# A nanobody against a 10 kDa chaperonin

The target is a 10 kDa chaperonin from a marine sediment metagenome, and its sequence here may cover just one domain. The binding site spans several strands and nearby loops, mixing charged and nonpolar side chains.

Target sequence: MKLRPLHDYILVDQPQAKNISYGGIIIAGDQEKPLRGTVLEVGPGRFFCDKRIKPTVKVGDTVLFGKSVGEEVELDSNTTIFVLRETQILAVVE

Starting nanobody: QVQLVESGGGLVQVGGSLRLSCVVSGSVSSRYTVGWYRQAPGKRREMVADIYPVGDKEYAGSVKGRFTISRDNAKKTSYLQMNNVKPEDTGVYYCRLVYGSIYWGQGTQVTVSS

A model of the two together, with the target as the first chain:
Amino acid sequence: MKLRPLHDYILVDQPQAKNISYGGIIIAGDQEKPLRGTVLEVGPGRFFCDKRIKPTVKVGDTVLFGKSVGEEVELDSNTTIFVLRETQILAVVE
Amino acid sequence: QVQLVESGGGLVQVGGSLRLSCVVSGSVSSRYTVGWYRQAPGKRREMVADIYPVGDKEYAGSVKGRFTISRDNAKKTSYLQMNNVKPEDTGVYYCRLVYGSIYWGQGTQVTVSS
Repeated sequence: MKLRPLHDYILVDQPQAKNISYGGIIIAGDQEKPLRGTVLEVGPGRFFCDKRIKPTVKVGDTVLFGKSVGEEVELDSNTTIFVLRETQILAVVE
Repeated sequence: QVQLVESGGGLVQVGGSLRLSCVVSGSVSSRYTVGWYRQAPGKRREMVADIYPVGDKEYAGSVKGRFTISRDNAKKTSYLQMNNVKPEDTGVYYCRLVYGSIYWGQGTQVTVSS
């Protein structure tokens, strides 16, 4: 399955992003540490005042984002990615 | 297309060391994330180590302090130095590259014997 992000959605790979609820809850210690991921694809940006505003992240960027944000999508049995809004990305690691 | 070729797998004694290599071929920017995953029989493929373009590294808790990931961008090669290996480290080790898409190598077998 291949995804093409719309609007300001960003596809991100996060190798340790197993946000599997344990007993229906997220482990509390993880809430204070942002997740690190790699940008796979970048949407064209959202419209504002009849202009498309391109996201500032780019493919290959290492980004930090908060826990409990975005949507987890399984691409195949060995590959799961996150779909985030640009505003859910906290920083690019340089 | 991007291709990944692992090498360096084999038989190693408990407590021993082994170095795996992953050669990246094809047209890809040096701005890729590369890592190593492993799969033991009857288990899911699990992350072992990642190294990001900026040099940051992440390790699975079970290998931290024993394994070291590195990369040589000039040779388009990633290395996994496995020290003080344990029986639990036995499995097929896969190179994984992330840039625009996710790419996997064919895998190399590592068997830890007592």

Every structure and binding outcome here is computed, not measured. Numbering runs sequentially along each chain rather than following an antibody scheme. Swaps are always in the nanobody, and target residues are identified as such.

## The three binding loops

What do Arg31Leu, Asp56Leu and Gly100Glu, one in each CDR, do to the starting design?

Prediction: Binding is far weaker, with no reliable pose. The swaps remove salt bridges from Arg31 to target Asp61 and from Asp56 to target Arg36, and put an acid near target Glu41. Any of these could contribute.

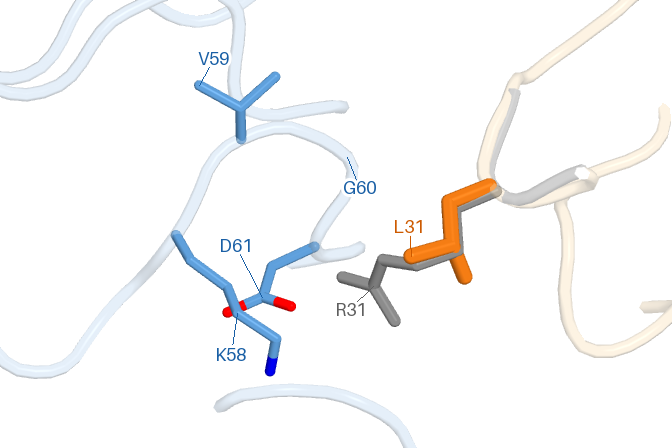
Arg31Leu is overlaid on the earlier pose near target Lys58 and Asp61, with the old side chain gray, the new one orange and target residues blue. Each close-up shows one of several predicted models, with close polar atoms joined by dashes; a bond that most other predictions lack is treated as absent in the text.

How does the starting design respond to Thr33Tyr in CDR1 and Pro53Ser in CDR2?

Prediction: Binding is about the same, and neither swap is kept. Tyr33 loses threonine's hydrogen bond to target Thr38 but still rests against it and reaches target Pro15, perhaps an even trade. Position 53 stays peripheral.

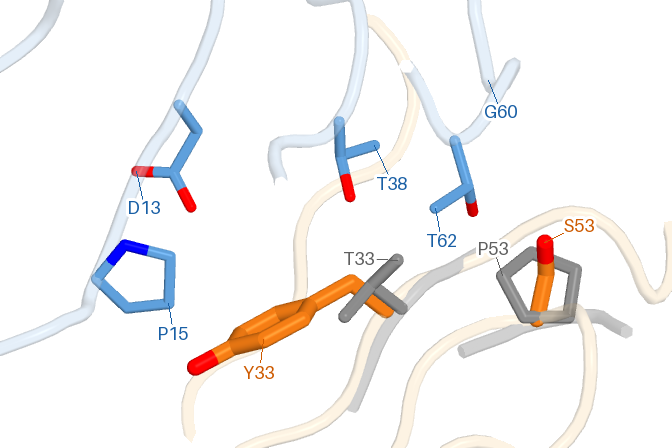
Thr33Tyr and Pro53Ser are shown with target Pro15, Thr38, Gly60 and Thr62.

What follows from Tyr52Phe and Val54Thr, both in CDR2?

Prediction: Binding is stronger, making this the best design so far. Without its hydroxyl, the ring at 52 keeps target Arg36 and Thr62 and adds Gly37, which suggests a closer fit. Position 54 moves its contact from target Glu94 to Val93. Either swap may be responsible.

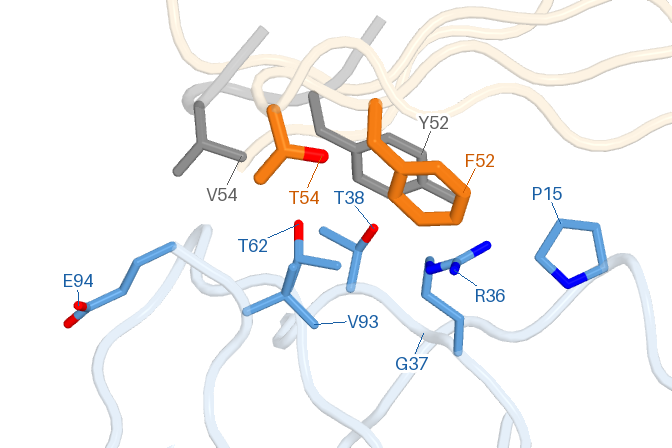
Tyr52Phe and Val54Thr are shown with target Arg36, Gly37, Thr62, Val93 and Glu94.

How does that design take Arg31Trp in CDR1 and Thr54Met in CDR2?

Prediction: It binds far more weakly and has no dependable pose. Arg31 only grazes target Gly60 beforehand, while Thr54 lies against target Val93. A broad indole or a longer methionine may not fit there.

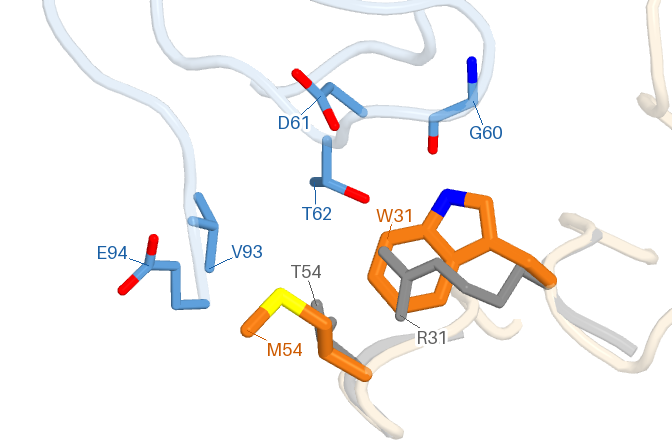
Thr54Met and Arg31Trp are overlaid on the earlier pose near target Gly60, Asp61 and Val93.

What about Asp50Ser and Asp56Glu in CDR2, with Ile102Ser in CDR3?

Prediction: Binding weakens sharply, leaving the pose uncertain. The original residues touch target Pro15 (Asp50), Arg36 (Asp56), and Asp13 and Leu40 (Ile102). Losing isoleucine's nonpolar surface beside a leucine is one plausible cost.

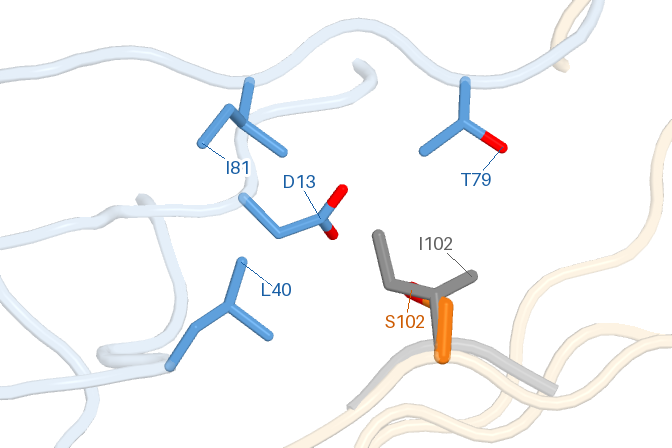
Ile102Ser is overlaid on the earlier pose near target Asp13, Leu40 and Thr79.

What happens with Thr33Pro in CDR1 and Phe52Pro in CDR2?

Prediction: Binding is much weaker, and no convincing pose emerges. Proline can supply neither Thr33's hydrogen bond to target Thr38 nor Phe52's aromatic face over target Arg36, Gly37 and Thr62. It may also distort the backbone.

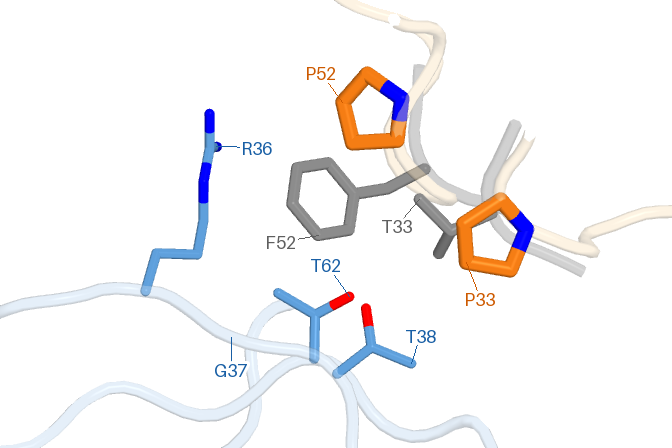
Phe52Pro and Thr33Pro are shown with target Arg36, Gly37, Thr38 and Thr62.

## CDR2, CDR3 and their neighbors

What is the effect of Glu58Ser in CDR2 and Ser101Arg in CDR3?

Prediction: The variant binds more weakly. Glu58 touches target Gln16 and forms a salt bridge with target Arg36, whereas Ser58 makes no lasting contact. Position 101 only brushes target Leu40 either way, so the lost acid is the likelier cause, even though Asp56 now pairs with target Arg36.

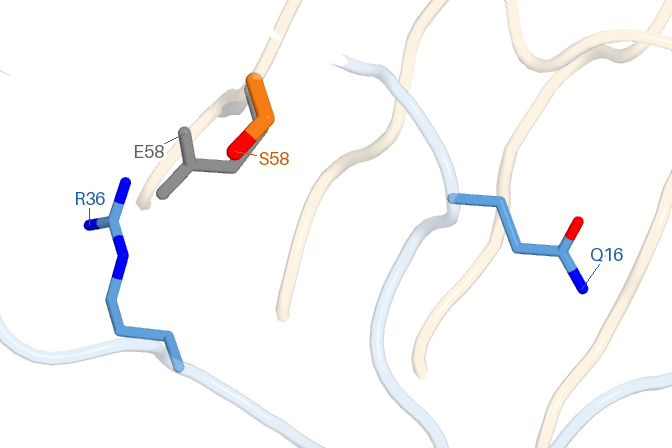
Glu58Ser is shown with target Gln16 and Arg36.

Where do Arg31Leu in CDR1 and Asp50Tyr in CDR2 lead?

Prediction: Binding is essentially unchanged, and the swaps are left behind. Leu31 gives up arginine's faint contact with target Gly60, and Tyr50 meets target Pro15 as aspartate does. The pose shifts, with Asp56 gaining a salt bridge to target Arg36. Leu31 is evidently tolerable in this setting.

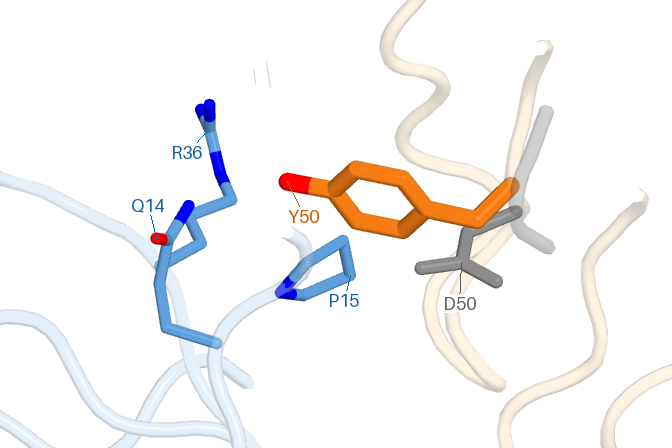
Asp50Tyr is shown with target Gln14, Pro15 and Arg36.

How do Asp50Ser and Asp56Gly in CDR2 fare with Arg96Phe in CDR3?

Prediction: Binding is far weaker, without a trustworthy pose. Phenylalanine cannot reproduce Arg96's salt bridge to target Asp13. The other swaps trim side chains that touch target Pro15 and Arg36, so the cause may be shared.

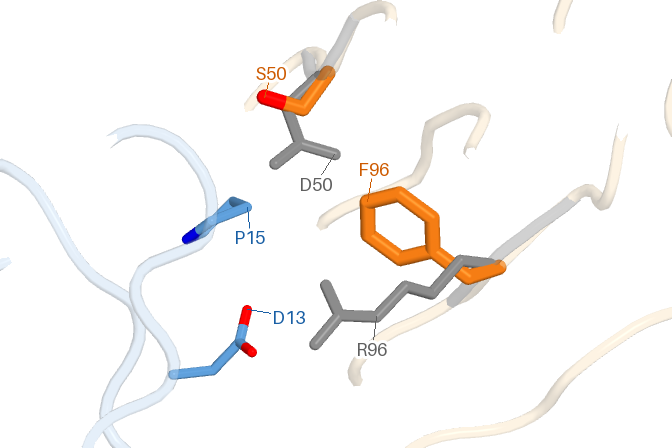
Arg96Phe and Asp50Ser are overlaid on the earlier pose near target Asp13 and Pro15.

And Arg96Ser with Val98Leu, both in CDR3?

Prediction: Binding is greatly weakened, and the pose is unresolved. The partner for target Asp13 is again removed, which suggests that this charge pair matters. Leucine may also crowd the spot where Val98 meets target Asp13, Thr38 and Leu40.

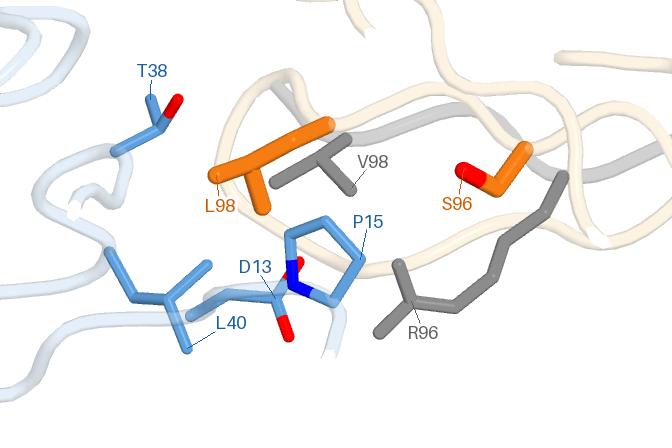
Val98Leu and Arg96Ser are shown with target Asp13, Thr38 and Leu40.

What comes of Asp50His in CDR2, plus Val98Phe and Gly100Ala in CDR3?

Prediction: Weaker binding results. His50 adds a hydrogen bond to the backbone of target Pro15, and Ala100 remains marginal. Phe98 leaves target Thr38 and Leu40 for Gln14 and Pro15, the pose shifts, and Thr33 loses its hydrogen bond to target Thr38. The ring at 98 may be too large for the original seat.

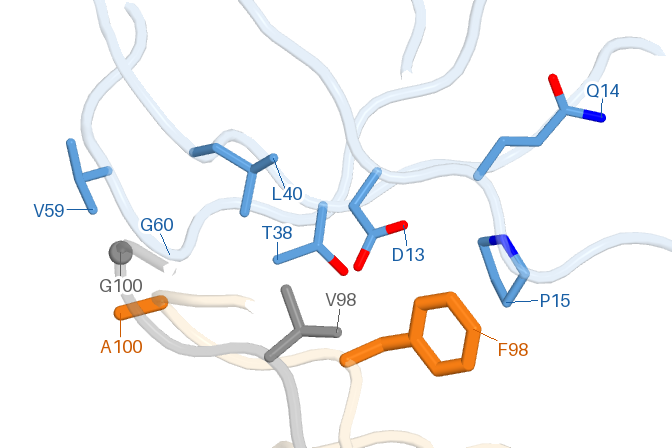
Val98Phe and Gly100Ala are shown with target Asp13, Pro15, Thr38, Leu40 and Val59.

How does the design respond to Glu58Asp in CDR2 and Val98Ala in CDR3?

Prediction: Binding strengthens, and this variant becomes the best design so far. The shorter Asp58 keeps the salt bridge to target Arg36. Ala98 releases target Leu40 but retains Asp13 and Thr38, while Arg31 settles against target Gly60 and Ile102 against target Thr79. Smaller side chains may let the surfaces sit closer, though neither swap is tested alone.

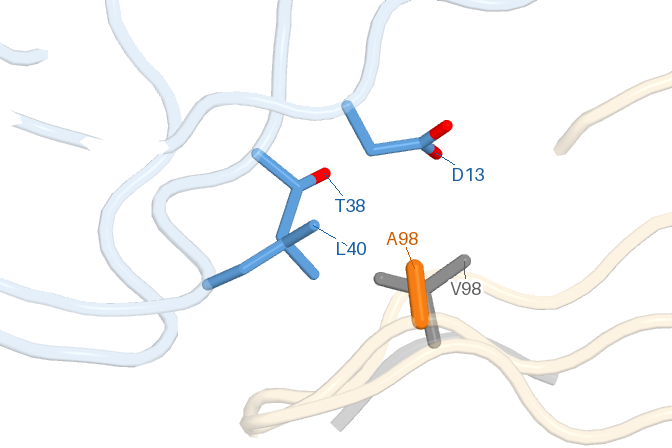
Val98Ala is shown with target Asp13, Thr38 and Leu40.

## CDR1 and the rim of the site

What do Arg31Tyr and Thr33Ile in CDR1 do to this design?

Prediction: Binding is far weaker, with no credible pose. Here Arg31 forms a salt bridge with target Asp61, which tyrosine cannot replace. Ile33 cannot hydrogen-bond to target Thr38, but Tyr33 loses that bond without a net penalty, so that loss alone is a poor explanation.

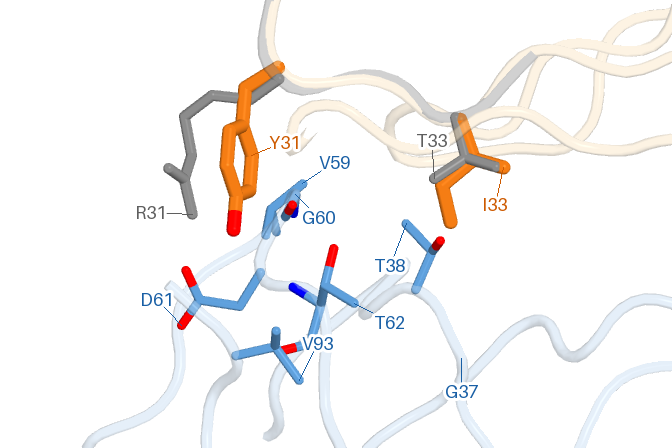
Arg31Tyr and Thr33Ile are overlaid on the earlier pose near target Thr38, Gly60 and Asp61.

What about Val28Ile and Thr33Leu in CDR1, with Asp56Leu in CDR2?

Prediction: The variant binds more strongly and is now the best design so far. Leu33 trades the hydrogen bond for packing against both target Pro15 and Thr38. Position 56 leaves target Arg36 for Val93, a natural partner for leucine. Position 28 has no steady contact before or after, so the two leucines are the likelier contributors. Leu56 also appears in the much weaker first variant, so its surroundings seem to matter.

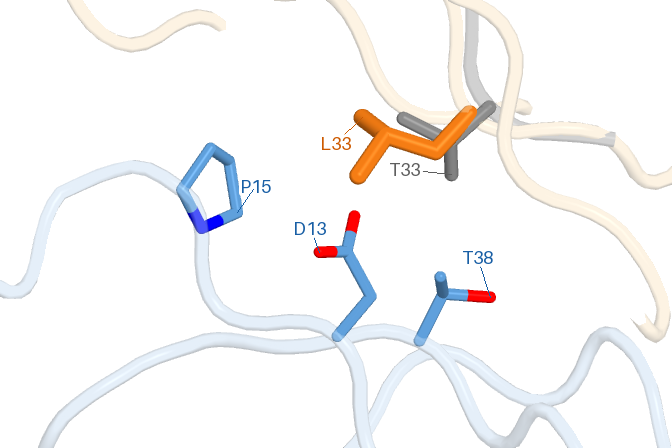
Thr33Leu is shown with target Asp13, Pro15 and Thr38.

What follows from Arg31Lys in CDR1, with Tyr99Leu and Gly100Arg in CDR3?

Prediction: Binding is weaker. Lys31 keeps the salt bridge to target Asp61 but loses arginine's hydrogen bond to the backbone of target Val59. Tyr99 lies against target Val59 and Gly60, whereas Leu99 makes only glancing contact. These losses apparently outweigh a new salt bridge from Arg100 to target Glu41.

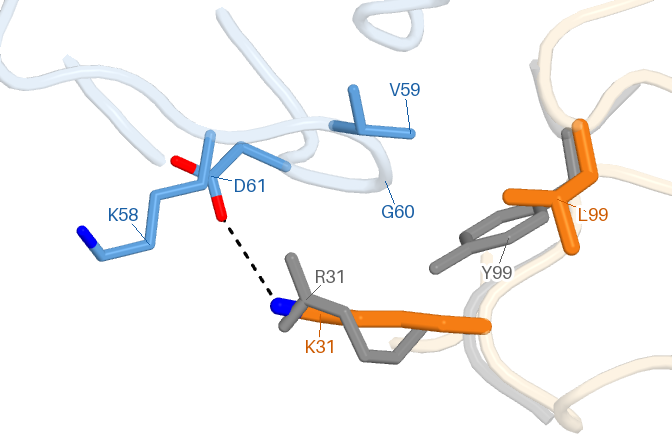
Arg31Lys and Tyr99Leu are shown with target Lys58, Val59, Gly60 and Asp61.

How do Phe52Thr in CDR2 and Gly100Trp in CDR3 turn out?

Prediction: Binding is much weaker. Thr52 loses target Arg36 and Gly37 and scarcely reaches Thr62, while Asp50 and Thr54 lose their hold on target Pro15 and Val93. Trp100 gains packing against target Glu41 and Val59, but this seems not to compensate for the missing ring at 52.

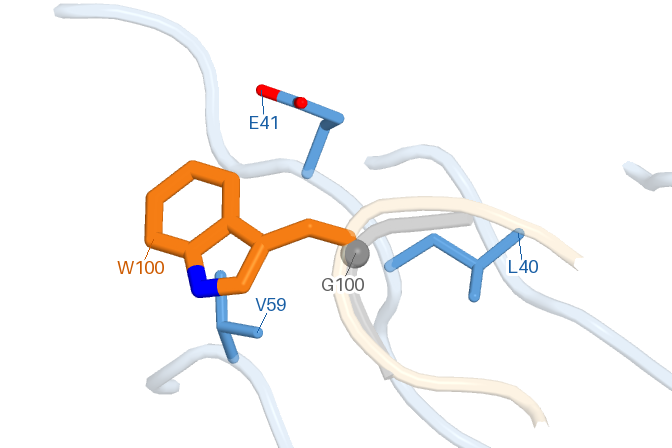
Gly100Trp is shown with target Leu40, Glu41 and Val59.

## The whole interface

The best design overall carries Val28Ile, Thr33Leu, Tyr52Phe, Val54Thr, Asp56Leu, Glu58Asp and Val98Ala. Its predicted binding is far stronger than the start's, and its modelled interface is moderately confident.

Final nanobody: QVQLVESGGGLVQVGGSLRLSCVVSGSISSRYLVGWYRQAPGKRREMVADIFPTGLKDYAGSVKGRFTISRDNAKKTSYLQMNNVKPEDTGVYYCRLAYGSIYWGQGTQVTVSS

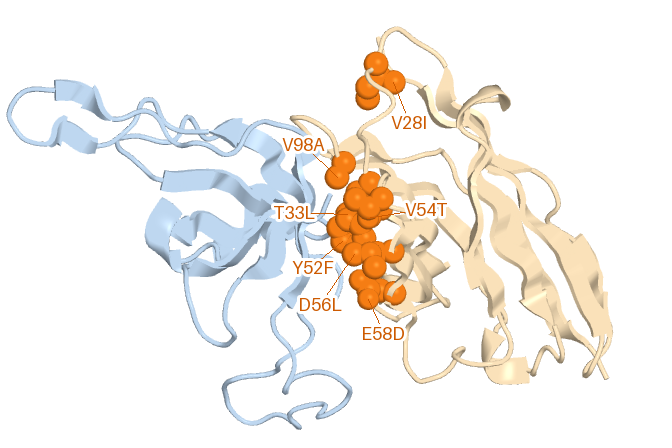
The final complex has the target pale blue, the nanobody pale orange and side chains that differ from the start as orange spheres.

The predictions favor three charge pairs: Arg96 with target Asp13, Asp58 with target Arg36, and Arg31 with target Asp61, although the last varies with the pose. Between them, they favor an aromatic ring at 52 over target Arg36, Gly37 and Thr62, leucine at 33 against target Pro15 and Thr38, and a small residue at 98. Thr54 and Leu56 cover target Val93, Tyr99 covers target Val59 and Gly60, and Ile102 meets target Leu40 and Thr79. The framework adds Met47 at target Pro15, and Arg45 and Trp104 at target Asn78.

The predictions argue against removing the charge at 96 or 58, losing the ring at 52, or enlarging 98. Every variant replacing Gly100 is also predicted to be weaker, even when that position gains contacts. Because all swaps come in groups, these preferences are inferences from combinations.